# A minibinder for a winged helix-turn-helix regulator

The target is a winged helix-turn-helix transcriptional regulator from the Terrabacteria group, possibly one domain of a longer protein.

Target sequence: MDPDRASDGWSVLADATRRAIVARLAEGPQAVGQLAAELPVSRSAVSQHLKILKDAGLVSEHAVGTRRIYRLNPTAVAALRDQLDTFWQRAMALYAS

The site is mostly helical, taking in target residues from W10 to A26 and from L72 to Y95, with a mix of hydrophobic and charged side chains. The binder is a 63-residue miniprotein.

Starting design: MLSPYSRKFLRLVLRIALLIRKVDKAIEPSESFWRGFREFLEIYKEEFGEEDAEDAEEELEDD

This is the structural model for those sequences.
Amino acid sequence: MDPDRASDGWSVLADATRRAIVARLAEGPQAVGQLAAELPVSRSAVSQHLKILKDAGLVSEHAVGTRRIYRLNPTAVAALRDQLDTFWQRAMALYAS
Amino acid sequence: MLSPYSRKFLRLVLRIALLIRKVDKAIEPSESFWRGFREFLEIYKEEFGEEDAEDAEEELEDD
């Protein structure tokens, strides 16, 4: 898979707020309110970013009581890691030649 | 040959790589990823400077 064509993972992570959300979720599952308290954006903006991340497969949503809890999707993270591995091998070859 | 990729794209790659590094620390990273990342980072710093790479690293230092 070409990293430039990994539109779901790469394009959604072009946004710094979405990267910050993913970094927080690396530390454990969180609700929208928890994320909004830690980021300089509104709850509505966090919800929009989470929908984008969920639609891209990077996070999953679960109901716990009255709240929706989000966590990273480990398979999607592994796929991005594999794409990076492919990217550096390609980039190293171009740089060295 | 020096770079078919734009600086903007390579800055995004670095940010995603640093994010994956943070996630991988939580999950136990593979050695091949760490080796590739270290090699990429060294070349990135040589081409674009340490200050540019440090800015990307600071983006993820907020707890």

All structures and binding outcomes here are computed rather than measured. Each round alters the working design, the best so far, and is compared with it.

## Around target R81 and W88

Q: Round 1 swaps binder A to G at position 17, D to E at 24 and E to G at 28. Is the variant a stronger binder?

A: Yes, it is predicted to be stronger and becomes the working design. Position 17, in the first helix, stops packing on target W88, and position 24 loses its salt bridge to target R81. However, binder loop residue G28 now hydrogen-bonds to R81 through its backbone, and binder I27 meets target P74 and V77. Glycine's flexibility may help the loop settle, though no swap is isolated.

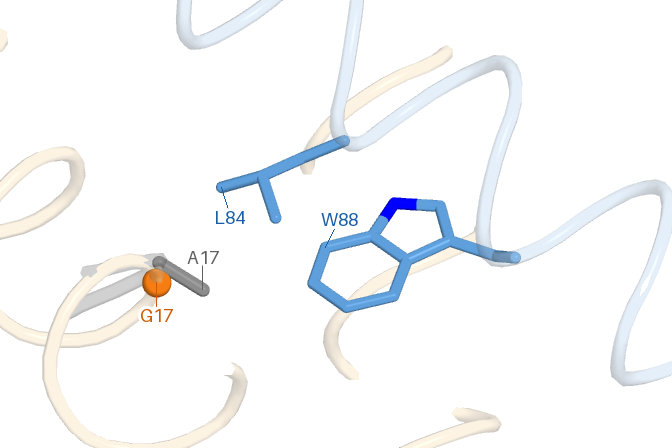
A to G at binder position 17 near target L84 and W88, with the old side chain gray, the new orange and target residues blue. Throughout, dashed lines are the polar contacts of just the one model drawn; a bond that most other predictions lack is treated as absent in the text.

Q: Round 2 swaps V to S at position 13 and G to S at 36. Does this sacrifice binding strength?

A: No, predicted strength improves, and both swaps carry forward. Binder S13 keeps valine's contacts with target W10, F87 and W88 and adds a hydrogen bond to W88. In the second helix, binder S36 hydrogen-bonds to target D85 and Q89, where glycine only grazed W88. Small hydroxyl groups seem to suit this tight, partly polar spot.

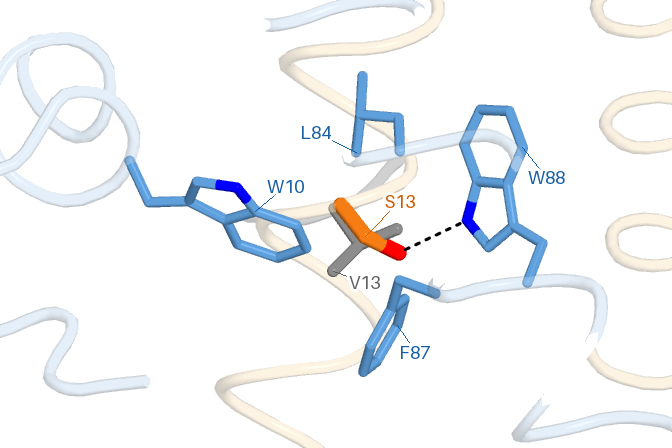
V to S at binder position 13, with target W10, L84, F87 and W88.

Q: Round 3 swaps Y to L at position 5, E to D at 39 and F to Y at 40. Keep, cut or indifferent?

A: Cut; predicted binding worsens. Binder Y5 rests on target F87 and A91, whereas leucine finds no steady partner. Binder D39 still touches target M92, but Y40 loses that contact and keeps only W88. Reduced hydrophobic coverage is a plausible cause.

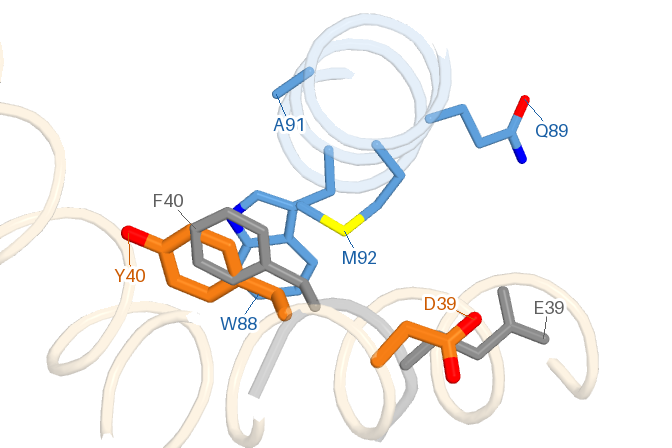
F to Y at binder position 40 and E to D at 39, with target W88, Q89, A91 and M92.

## The first binder helix and its surroundings

Q: Round 4 swaps R to H at position 15 and I to D at 16. Does the variant bind more strongly?

A: No, it is predicted to be far weaker, and the swaps are dropped. No reliable bound arrangement emerges, so the new contacts are unknown. Binder R15 sits near the like-charged target R19, while I16 nestles against target W10, L13 and L84. Burying aspartate among those hydrophobic residues is the likelier problem.

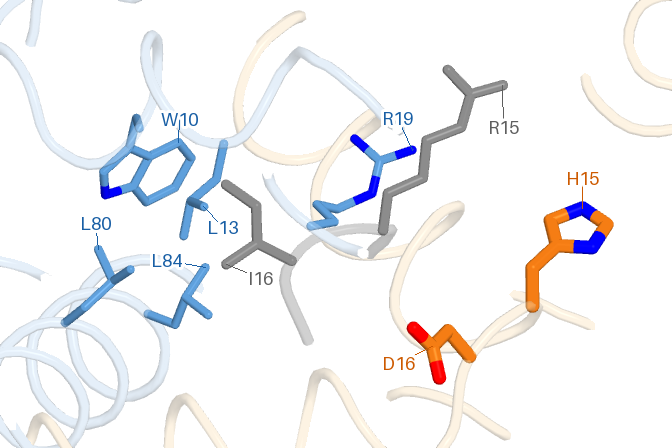
I to D at binder position 16 and R to H at 15, laid onto the working design's pose, with target W10, L13, R19 and L84.

Q: Round 5 swaps L to I at position 19 and F to N at 40. Does this cost binding strength?

A: Yes, the predicted loss is large, so neither stays. Binder I19 keeps target R19, V22 and A23 but loses L13. Binder N40 still touches target W88 and M92, though a small polar amide probably covers them poorly compared with phenylalanine's ring. Either swap could be responsible.

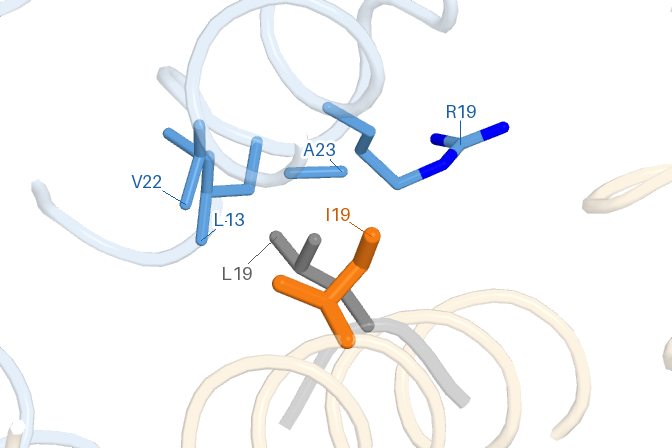
L to I at binder position 19, with target L13, R19, V22 and A23.

Q: Round 6 swaps R to K at position 21 and E to K at 46. Keep, cut or indifferent?

A: Indifferent; predicted binding is flat, and the working design stands. Binder position 21 has no steady target partner either way. Binder K46 gives up glutamate's hydrogen bond to target Y95, suggesting that this peripheral bond contributes little.

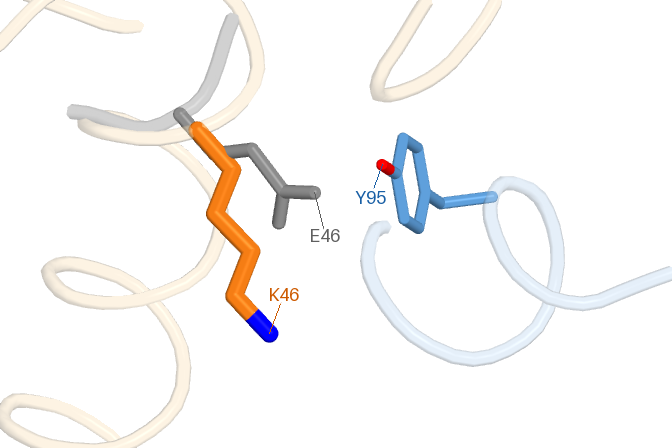
E to K at binder position 46, with target Y95.

Q: Round 7 swaps M to F at position 1 and S to A at 13. Is this a stronger binder?

A: No, it is predicted to be weaker and is set aside. Binder F1 lies against target Y95, which methionine only brushed. Binder A13 keeps target W10 and F87 but loses both packing and the hydrogen bond with W88. The missing hydroxyl may outweigh the added terminal contact.

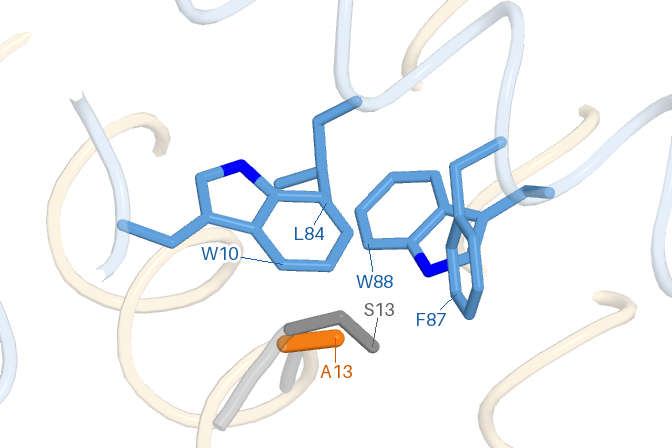
S to A at binder position 13, with target W10, L84, F87 and W88.

Q: Round 8 swaps F to D at position 9 and S to A at 13. Is binding strength sacrificed?

A: Yes, heavily in the prediction, and both are discarded. Binder F9 packs against target M1, W10 and F87, while aspartate merely skims F87. Binder A13 again loses target W88. The steeper fall than in round 7 suggests that position 9 needs its hydrophobic ring.

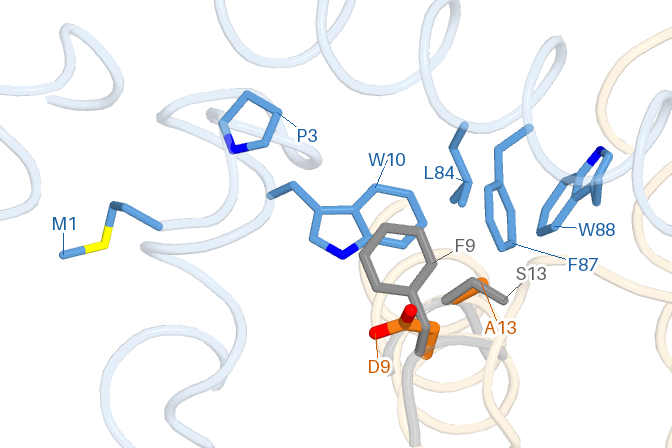
S to A at binder position 13 and F to D at 9, with target W10, F87 and W88.

Q: Round 9 swaps S to G at position 3 and L to A at 12. What is the call: keep, cut or indifferent?

A: Keep; predicted binding improves, giving a new working design. Binder G3, in the opening loop, comes lightly against target A91, L94 and Y95, where serine had no steady contact. Binder A12 only brushes target W10 and A14, whereas leucine packed on A14. Less bulk may ease the fit, but the contacts do not clearly explain the gain.

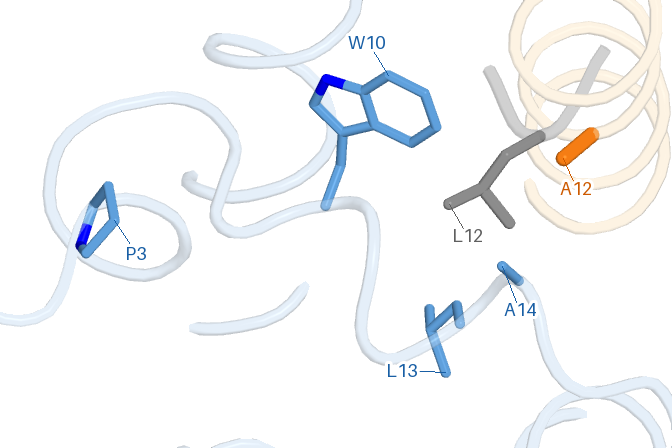
L to A at binder position 12, with target P3, W10, L13 and A14.

## The flanks of the site

Q: Round 10 swaps L to R at position 10 and I to V at 43. Is the variant a stronger binder?

A: No, it is predicted to be much weaker, with no trustworthy pose, and is dropped. In the working design, binder L10 touches target F87, and binder I43 covers target M92 and Y95. A long, charged arginine seems more disruptive here than valine's missing carbon, but the swaps are not separated.

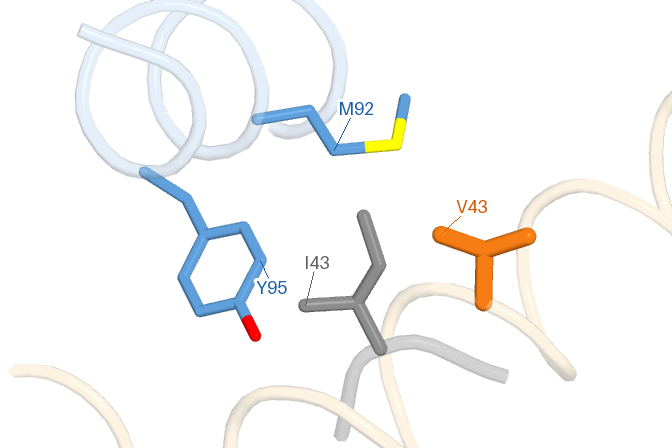
I to V at binder position 43, laid onto the working design's pose, with target M92 and Y95.

Q: Round 11 swaps M to P at position 1 and R to E at 15. Does this sacrifice binding strength?

A: No, predicted strength is preserved, and the working design stays as it is. Binder position 1 remains only loosely in touch with target Y95. Binder E15 turns a like-charge pairing with target R19 into a salt bridge, yet no net gain follows, perhaps because water screens these charges.

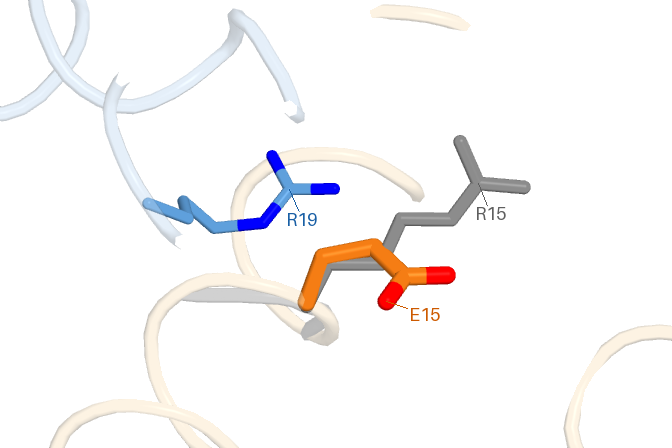
R to E at binder position 15, with target R19.

Q: Round 12 swaps A to K at position 26 and E to L at 57. Keep, cut or indifferent?

A: Keep; modelled binding improves, and both join the working design. Binder K26 packs against target P74, which alanine only grazed, probably using the hydrocarbon part of its long side chain. Binder F9 also gains target S11. Position 57, in the third helix, has no steady target contact, so any effect there is presumably indirect.

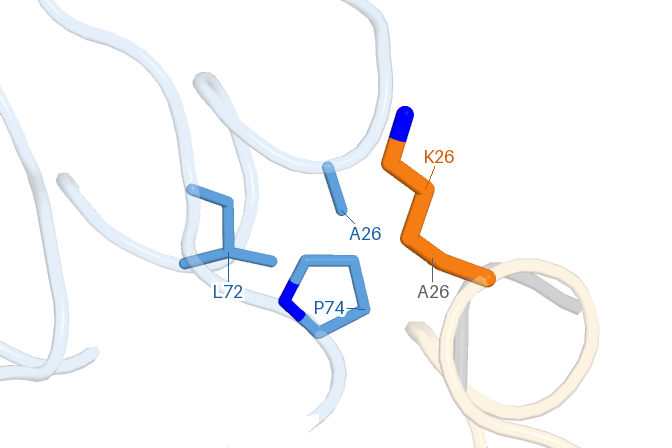
A to K at binder position 26, with target A26, L72 and P74.

## The helical face from target W10 to D85

Q: Round 13 swaps K to E at position 8 and I to L at 16. Does the variant bind more strongly?

A: No, it is predicted to be weaker and is not kept. Binder position 8 stays clear of the target. Binder L16 holds target W10 and L13 but loses L84. Binder F9, A12 and K26 also lose target S11, A14 and P74, respectively, so leucine's different branching may shift the helix.

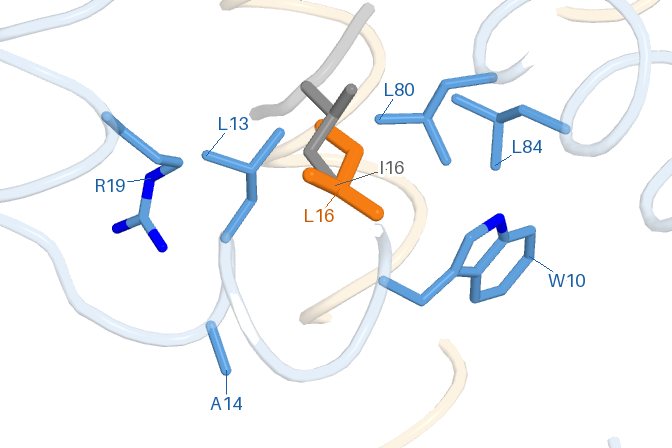
I to L at binder position 16, with target W10, L13 and L84.

Q: Round 14 swaps V to A at position 23 and S to K at 32. Does this cost binding strength?

A: Yes, predicted strength falls, so both are dropped. Binder V23 packs on target A26, which alanine scarcely reaches. Binder K32 replaces a hydrogen bond to target D85 with a salt bridge, but neighboring binder F33 loses its packing and backbone hydrogen bond there. The new charge pair apparently cannot offset the looser fit.

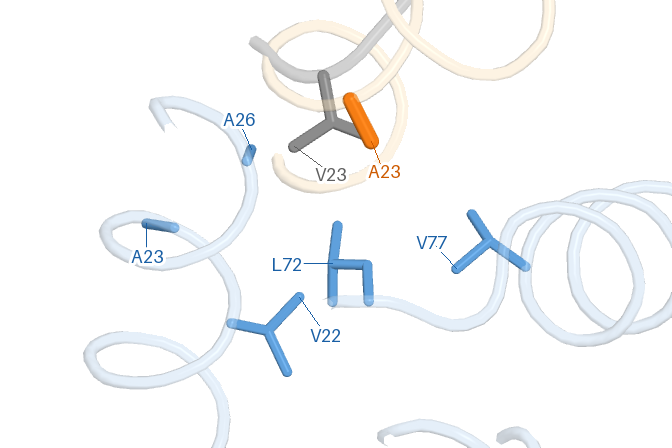
V to A at binder position 23, with target V22, A23, A26, L72 and V77.

Q: Round 15 swaps I to L at position 16 and S to K at 32. Keep, cut or indifferent?

A: Cut; predicted binding worsens. Binder K32 again pairs with target D85. This time binder L16 retains target W10, L13 and L84, yet the contacts with target S11, A14 and P74 disappear as in round 13. Losing L84 therefore cannot be the whole explanation for leucine's showing.

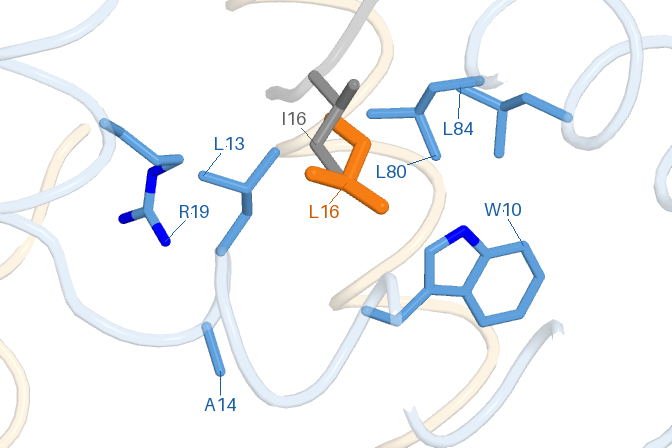
I to L at binder position 16, with target W10, L13, A14 and L84.

Q: Round 16 swaps S to Y at position 13, G to I at 17 and E to W at 59. Is this a stronger binder?

A: No, it is predicted to be far weaker, and none is kept. Binder Y13 hydrogen-bonds to the backbone of target L84 but loses F87 and the hydrogen bond to W88. Binder I17 has no steady contact, where glycine skimmed target L84 and W88, and binder W59 forfeits a salt bridge to target R19. Crowding at positions 13 and 17 is a reasonable suspect.

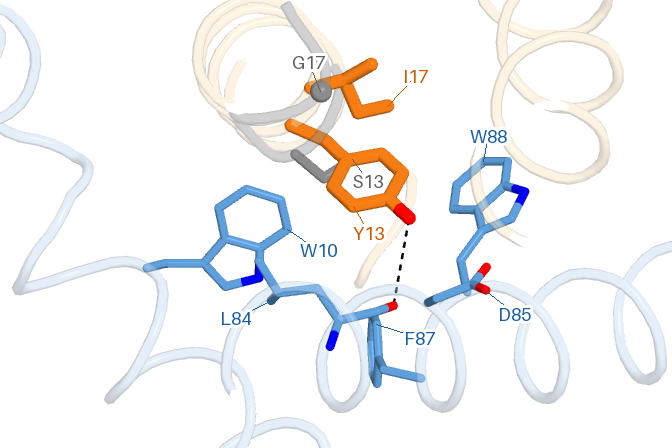
S to Y at binder position 13 and G to I at 17, with target W10, L84, F87 and W88.

Q: Round 17 swaps M to P at position 1 and I to L at 16. Does this sacrifice binding strength?

A: Yes, predicted strength drops, and the working design stands. Binder P1, like methionine, just brushes target Y95. Binder L16 loses target L84, and the S11, A14 and P74 contacts vanish again. Since P1 belonged to a neutral pair in round 11, leucine is the likelier cause.

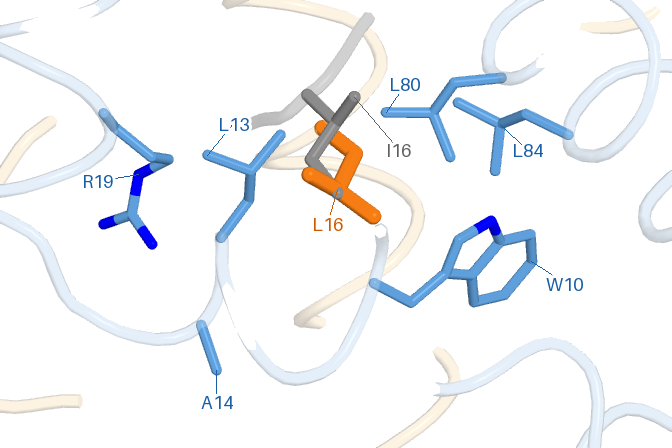
I to L at binder position 16, with target W10, L13, R19 and L84.

## The whole interface

The best design overall comes from round 12 and carries the swaps of rounds 1, 2, 9 and 12. It is predicted to bind far better than the start, with a confidently modelled interface.

Final design: MLGPYSRKFLRASLRIGLLIRKVEKKIGPSESFWRSFREFLEIYKEEFGEEDAEDALEELEDD

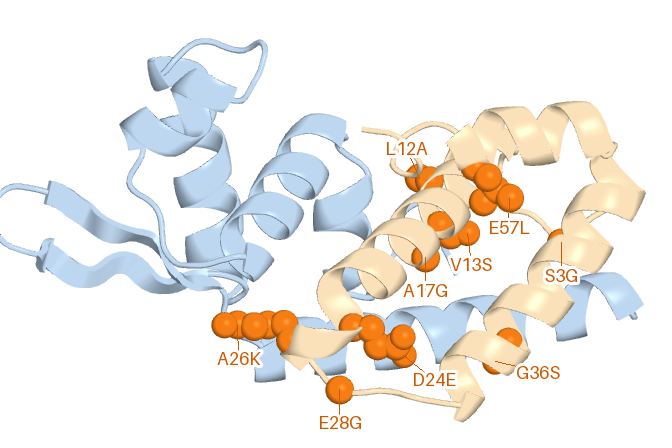
The final complex, with the target pale blue, the binder pale orange and side chains that differ from the start as orange spheres.

Because swaps come in groups, each position's preference is an inference. The predictions favor hydrophobic coverage of target W10, L13, L84, F87, W88 and M92, supplied by binder Y5, F9, L10, I16, F33, F40 and I43. At position 16 they favor isoleucine even over leucine. Binder L19, V23, K26 and I27 extend that packing toward target V22, A26 and P74.

They also favor small residues at binder positions 3, 12 and 17, serines at 13 and 36 to hydrogen-bond with target W88, D85 and Q89, and glycine at 28 beside target R81. They disfavor charges at binder positions 9, 10 and 16, added polarity at 40, and bulk at 13 and 17. Variants with new salt bridges to target R19 or D85 show no predicted gain, so close fit appears to matter more than added charge pairs.